A surface crowded with charges of both signs poses an awkward problem for an antibody. Each charged group it covers loses water and needs a partner in return, while only scattered nonpolar side chains offer easy burial. The site examined here, on NAD kinase (nadK) from Syntrophomonas wolfei subsp. wolfei, was such a surface, spread over loops, strands and helices.

Target sequence: MKIILVNNRFKENTEKKAQEIAGQLSALNVEVIIDNGLDEPYAGTVDFIMVLGGDGTMLRAARRYGQRAIPVLGVNMGTVGFLSNIEINELAEYLPLILREEYSLEARMMLEVAVFQQQSLLTRVFCLNELLLRSNSPRMLSFALEISGQKLEPYRGDGLIVSTTTGSTAYSLSAGGPIADPQLDAFIVTPVASHIINKRPLVVSPEREISLHLLEEREAIIGIDGQIKMDFGAENRVLIKRAPHPLLMVNLKAKPFFTSIDRSLQRQ

Starting antibody Fv: VH: EVQLVQSGAEVKKPGASVKVSCKASGYTFTRYWIHWVRQAPGQGLEWIGGINPSGGYTTYRRKFQGRVTMTADTSTSTVYMELSSLRSEDTAVYYCTRDYEGTYLVSPDYWGQGTLVTVSS VL: DVQVTQSPSSLSASVGDRVTITCRSSQSLADSYGDTFLSWYLHKPGKAPQLLIYGISNRFSGVPDRFSGSGSGTDFTLTISSLQPEDFATYYCLQGTHQPYTFGQGTKVEIK

Residues were numbered sequentially along each chain, not by an antibody scheme. Nothing was assayed; all structures and effects on binding were predicted by a model.

## Round 1: heavy Y100F

This change removed the hydroxyl from heavy Tyr100 in CDR-H3. The starting design had no reliable placement on the target, so the tyrosine had no assignable contacts. Predicted binding strength for the Y100F variant seemed level with the running best, here the starting design.

The complex remained ill defined with Phe100, which left the role of the hydroxyl open. The change was not kept.

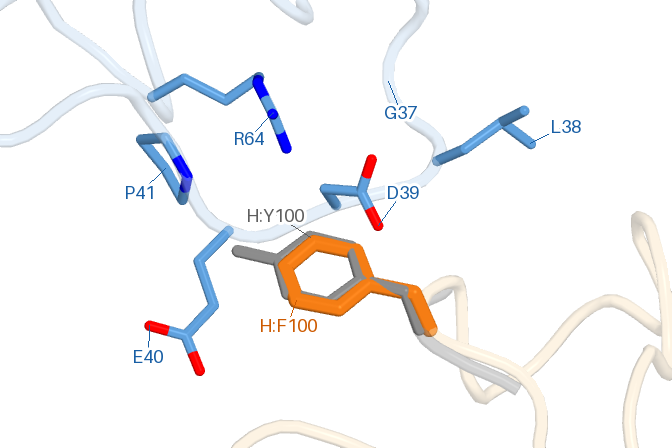
Heavy Y100F, with the old side chain in gray, the new one in orange, and target Gly37 to Pro41 and Arg64 in blue. These views use one predicted model apiece and draw its polar contacts as dashes; the text counts only contacts that most of the models share.

## Round 2: light S32D

Light Ser32 in CDR-L1, whose contacts were likewise unknown, became aspartate. In summary, S32D was a large predicted improvement.

The antibody now took up a well-defined position, yet Asp32 held no lasting contact with the target, so direct contacts did not explain the gain. The added charge may have favored a useful loop shape or complemented the site's basic residues at a distance. This variant became the running best.

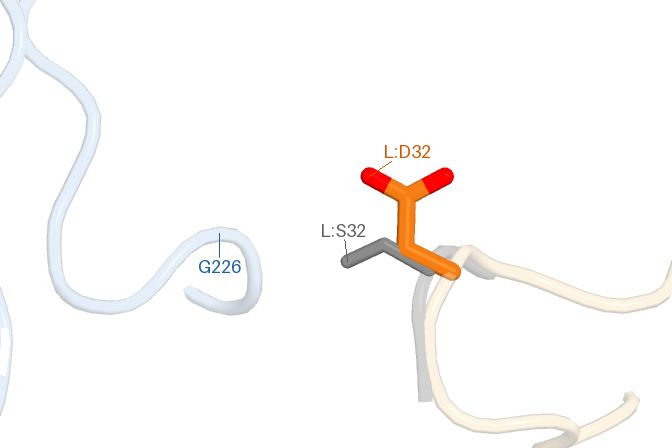
Light S32D, shown with target Gly226.

## Round 3: heavy R31N + V106G, light D32S

Heavy Arg31 in CDR-H1 had lain against target Glu40 in a salt bridge, and heavy Val106 in CDR-H3 had rested on target Phe10. Light Asp32, without a regular partner, reverted to serine. Modelled binding after these changes was probably worse than that of the running best.

Heavy Asn31 stayed against Glu40 with a hydrogen bond, heavy Gly106 only grazed Phe10, and light Ser32 found no partner. Heavy Tyr104 gained a hydrogen bond to the backbone of target Gly226. Undoing the round 2 change was a likely cost, though the lost salt bridge and thinner packing could also have contributed. None of the changes was kept.

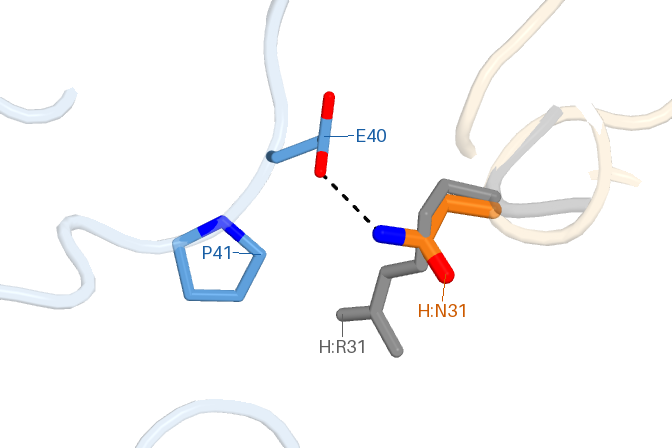
Heavy R31N, shown with target Glu40 and Pro41.

## Round 4: heavy R31N, light D32S + G55A

Heavy Arg31, the partner of target Glu40, and the unpartnered light Asp32 were replaced again. Light Gly55 in CDR-L2, which had brushed target Arg9 and Phe10, gained a methyl group. Compared with the running best, the combination probably produced looser binding in the model.

Light Ala55 settled against Phe10, heavy Asn31 lay against Glu40 and hydrogen-bonded to it, and light Ser32 hydrogen-bonded to target Tyr171. These contacts apparently did not repay what the two repeated changes cost, and the alanine's own effect was unresolved. The running best stood.

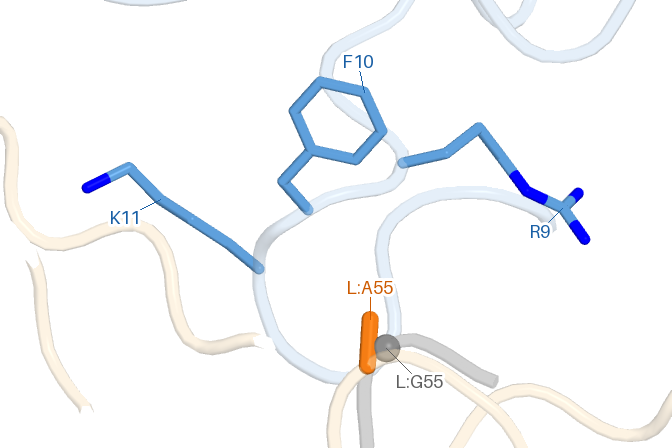
Light G55A, shown with target Arg9, Phe10 and Lys11.

## Round 5: heavy R31N + T59R, light D32S

The same two replacements were combined with a change at heavy Thr59 in CDR-H2, which had hydrogen-bonded to target Asp231. In the prediction, the set probably rendered the antibody less sticky toward the target than the running best.

Heavy Arg59 formed a salt bridge with Asp231, lay along target Lys229 and hydrogen-bonded to its backbone. Heavy Asn31 behaved as before, and light Ser32 skimmed target Gly226. Elsewhere, heavy Arg98 lost its salt bridge to target Asp39. One ion pair thus replaced another, plausibly leaving the loss of light Asp32 uncompensated. The set was dropped.

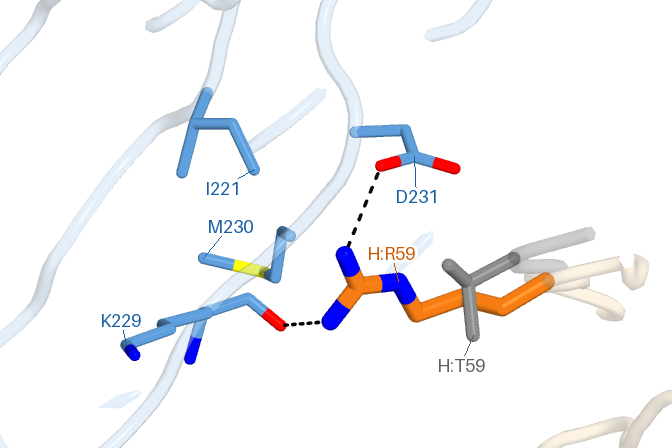
Heavy T59R, shown with target Ile221, Lys229, Met230 and Asp231.

## Round 6: heavy R31N, light A30V + D32S

Heavy Arg31 was again taken from its pairing with target Glu40, alongside changes at light Ala30 and Asp32, neither of which had consistently touched the target. Bearing these substitutions, the antibody was predicted to bind far less strongly than the running best.

No dependable complex emerged. The fall was steeper than in the other rounds sharing R31N + D32S, suggesting that a branched valine disturbed CDR-L1, although it was not tried alone. Nothing was carried forward.

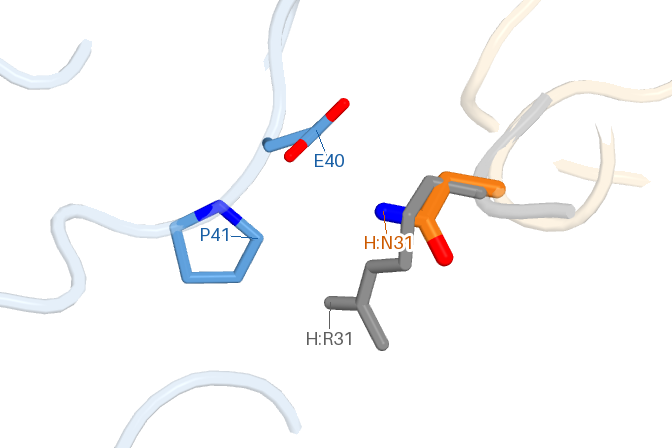
Heavy R31N, drawn with target Glu40 and Pro41.

## Round 7: heavy R31N + G102D + V106F

In the heavy chain, Arg31 had paired with target Glu40, Gly102 had no persistent contact, and Val106 had leaned on target Phe10. Predicted binding strength for this variant seemed higher than for the running best.

Asn31 hydrogen-bonded to Glu40, but neither Asp102 nor Phe106 engaged the target steadily. Heavy Glu101 gained a salt bridge to target Arg64, while heavy Thr103 lost its hydrogen bond to the backbone of target Lys229. The benefit may have come from a rearranged CDR-H3, with no single change demonstrably responsible. R31N was evidently tolerable here, which pointed further toward light D32S as the earlier liability. All three changes entered the running best.

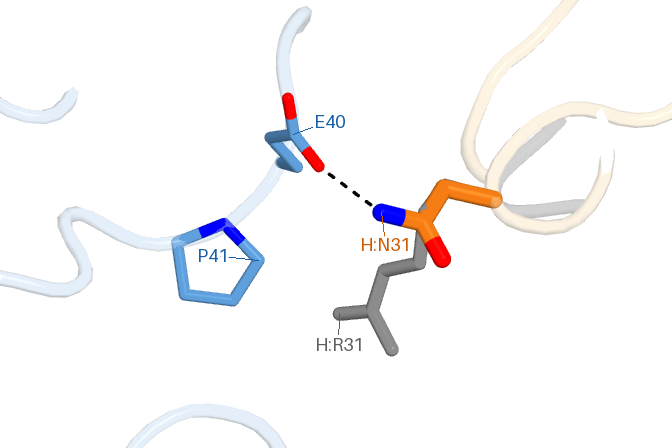
Heavy R31N, with target residues Glu40 and Pro41.

## Round 8: light D35S + T36V + Y54I + N58Y

Light Asp35 had hydrogen-bonded to target Asn8 and pressed against target Phe10, whose backbone paired with that of light Thr36. Light Tyr54, a framework residue, had hydrogen-bonded to target Arg9 and covered both it and Leu38. Light Asn58 had lain against Arg9 and bonded to its backbone. In summary, the four changes were a large predicted setback.

The antibody could no longer be placed with confidence. Altering so many partners of one target loop probably removed an anchor, though the blame could not be divided. The round 7 design remained the running best.

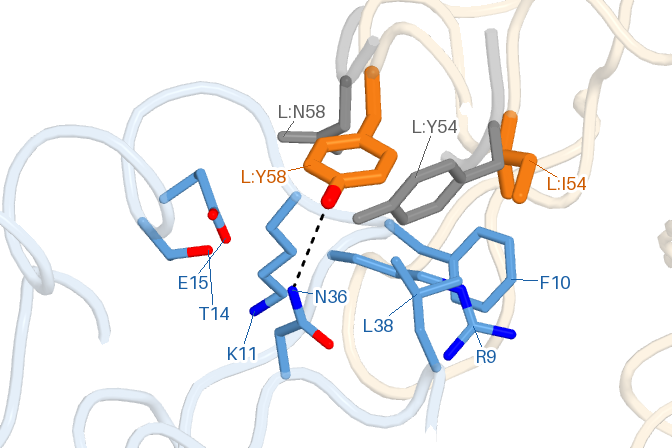
Light N58Y and Y54I, shown with target residues including Arg9, Phe10, Lys11 and Leu38.

## Round 9: heavy E101I + T103W + S107Y, light T36L

Heavy Glu101 had paired with target Arg64, heavy Thr103 had rested on target Lys229, and heavy Ser107 had just reached target Phe10. Light Thr36 had shared a backbone hydrogen bond with Phe10. Computed binding after the changes was on par with that of the running best.

Heavy Trp103 spread over target Thr123, Val125, Ile228 and Met230. Heavy Tyr107 fitted against target Phe10 and Leu38 and hydrogen-bonded to the Gly37 and Leu38 backbone, while heavy Asp102 gained a salt bridge to target Arg60. However, heavy Ile101 had no stable partner, light Leu36 scarcely met Phe10, and heavy Tyr32 lost its hydrogen bonds to target Asp39 and Glu40. Added aromatic burial seemed to be offset by lost polar contacts. The changes were not kept.

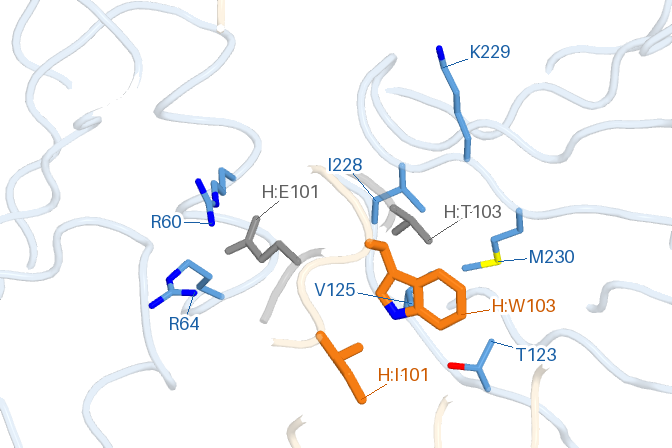
Heavy T103W and E101I, shown with target residues including Arg60, Arg64, Ile228 and Met230.

## Round 10: heavy W33Y + D99E + D102G, light H98D

Heavy Trp33, Asp99 and Asp102 and light His98 had all lacked sustained contact with the target. Compared with the running best, replacing them produced tighter predicted binding.

Light Asp98 in CDR-L3 formed a salt bridge with target Lys229, whereas the three new heavy residues remained unengaged. Heavy Glu101 lost its bridge to target Arg64, heavy Tyr104 its hydrogen bond to target Gln227, and heavy Tyr32 its packing against target Asp39. The new ion pair was the most visible explanation, but indirect effects of the heavy changes could not be excluded. All four were carried forward.

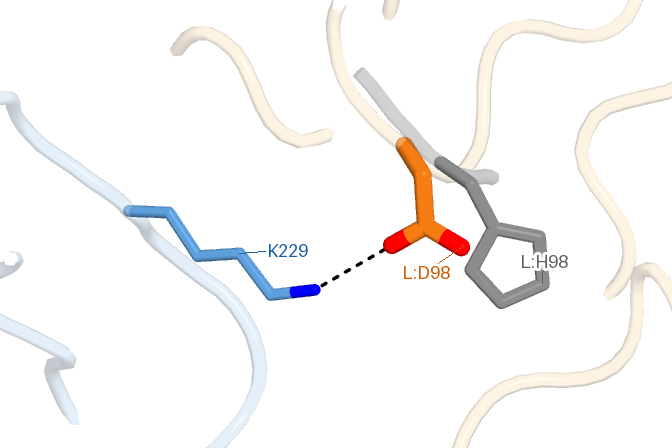
Light H98D, shown with target Lys229.

## Round 11: heavy Y57W + E99D + G102S

Heavy Tyr57 in CDR-H2 had sat on target Leu122 and Met230 and hydrogen-bonded to the backbone of Asp231. Heavy Glu99 and Gly102 had no regular partners. In the model, these changes rendered the antibody far less sticky toward the target than the running best.

Trp57 lay against all three target residues but lacked the hydrogen bond. Heavy Asp99 and Ser102 made only glancing contacts. Despite some new packing elsewhere, heavy Thr59 lost its hydrogen bond to Asp231, light Asn58 lost one to target Arg9, and heavy Leu105 left target Phe10. The larger ring may have shifted the whole interface, though the CDR-H3 changes could have done so too. The running best stood.

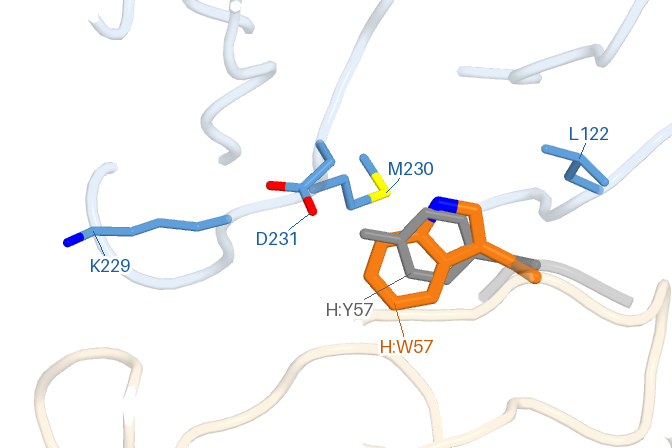
Heavy Y57W, shown with target Leu122, Lys229, Met230 and Asp231.

## Round 12: heavy L105F, light S57T

Heavy Leu105 had nestled against target Phe10, and light Ser57 had lightly touched target Glu12 and Asn13. Bearing both substitutions, the antibody was expected to bind about as strongly as the running best.

Heavy Phe105 kept the Phe10 contact, and light Thr57 rested on Glu12. CDR-H3 gained polar contacts with target Arg64, Gln227 and Lys229, but light Asp35 lost its salt bridges to target Lys11 and Arg60. Either hydrophobic side chain seemed to serve beside Phe10, with the other shifts roughly cancelling. Neither change was kept.

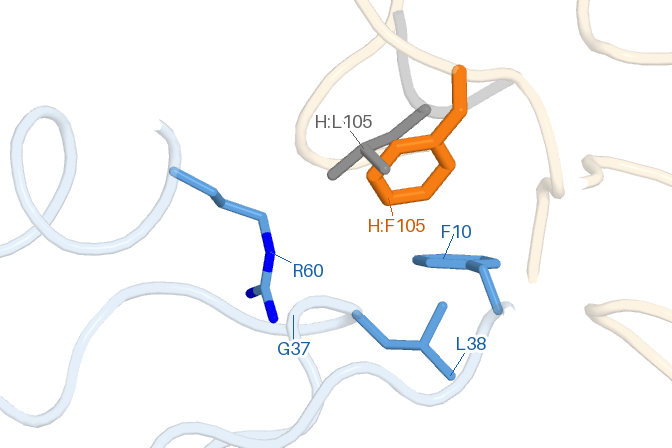
Heavy L105F, shown with target Phe10, Gly37, Leu38 and Arg60.

## Round 13: light S57T

Light Ser57, at the fringe of target Glu12 and Asn13, was now changed alone. Predicted binding strength for the S57T variant seemed level with the running best.

Thr57 again rested on Glu12. Heavy Glu101 gained salt bridges to target Arg60 and Arg63, while light Asp35 lost its bridge to Arg60 and light Gly71 its backbone hydrogen bond to Glu12. The extra methyl apparently brought no net benefit, which implied that heavy L105F had also been close to neutral. Serine was retained.

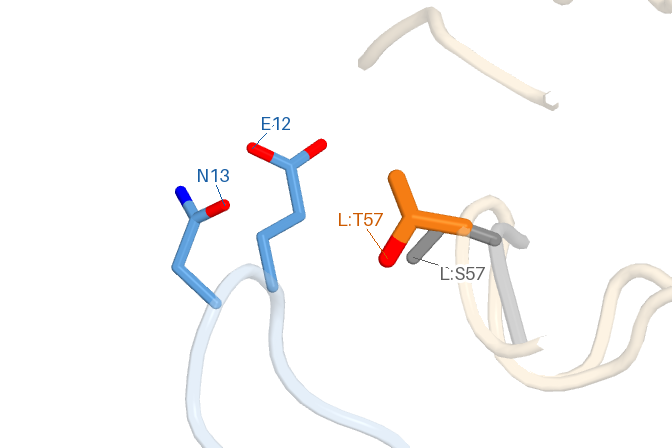
Light S57T, shown with target Glu12 and Asn13.

## Round 14: light D32W + G55D

Light Asp32 still had no fixed partner, and light Gly55 had lain just within reach of target Arg9, Phe10 and Lys11. In summary, D32W + G55D was a large predicted setback against the running best.

The pose became too uncertain to assign contacts. Tryptophan removed the aspartate favored in round 2, and a carboxylate at light position 55 may have crowded the Phe10 loop. Either could have been responsible, and both were discarded.

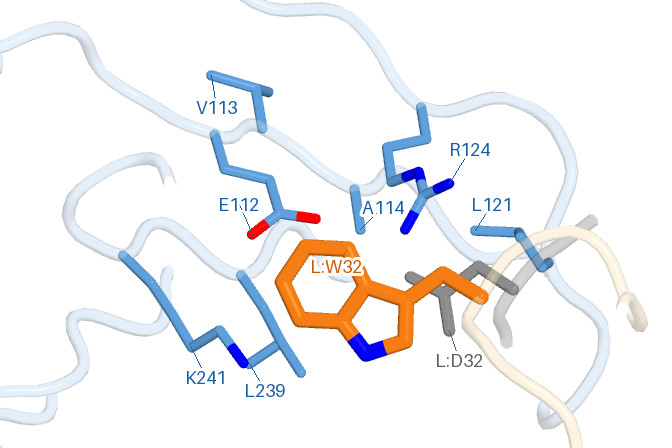
Light D32W, with the previous binder laid onto the new pose and target residues including Glu112, Leu121, Arg124 and Lys241.

## What the predictions favored

The round 10 design was the best overall, with a confidently modelled interface and far better predicted binding than the start. It carried heavy R31N + W33Y + D99E + V106F and light S32D + H98D.

Final sequence: VH: EVQLVQSGAEVKKPGASVKVSCKASGYTFTNYYIHWVRQAPGQGLEWIGGINPSGGYTTYRRKFQGRVTMTADTSTSTVYMELSSLRSEDTAVYYCTREYEGTYLFSPDYWGQGTLVTVSS VL: DVQVTQSPSSLSASVGDRVTITCRSSQSLADDYGDTFLSWYLHKPGKAPQLLIYGISNRFSGVPDRFSGSGSGTDFTLTISSLQPEDFATYYCLQGTDQPYTFGQGTKVEIK

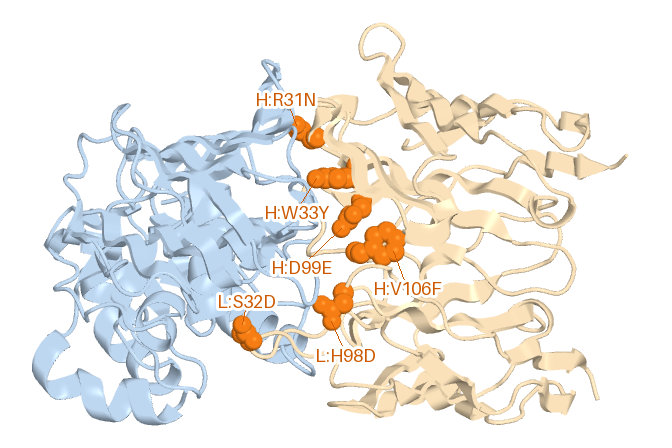
The whole final complex, with the target in pale blue, the binder in pale orange, and side chains that differ from the start as orange spheres.

The predictions favored nonpolar cover for target Phe10, ringed by hydrogen bonds to its loop. Heavy Leu105 and light Phe37 and Tyr54 supplied the cover, while light Asp35, Asn58 and the backbone of light Thr36 supplied the bonds. Tyrosines served elsewhere too: heavy Tyr57 combined packing on target Leu122 and Met230 with a bond to Asp231, heavy Tyr100 covered target Asp39 to Pro41, and light Tyr33 and heavy Tyr104 met the helix bearing target Arg60.

Basic target residues were matched by light-chain carboxylates, with Asp31 and Asp35 facing Arg60, Asp35 also facing Lys11, and Asp98 facing Lys229. Acidic target residues took heavy-chain donors or arginines: Asn31 for Glu40, Tyr32 and Arg98 for Asp39, Thr59 for Asp231, and Arg62 for Glu219. Light Asp32 was the only change shown to help by itself, despite lacking a direct partner.

The predictions disfavored every combination that removed light Asp32, as well as those that replaced the light chain's polar partners of the Phe10 loop together or put tryptophan at heavy position 57. Extra bulk brought no predicted gain when existing polar contacts were lost along with it.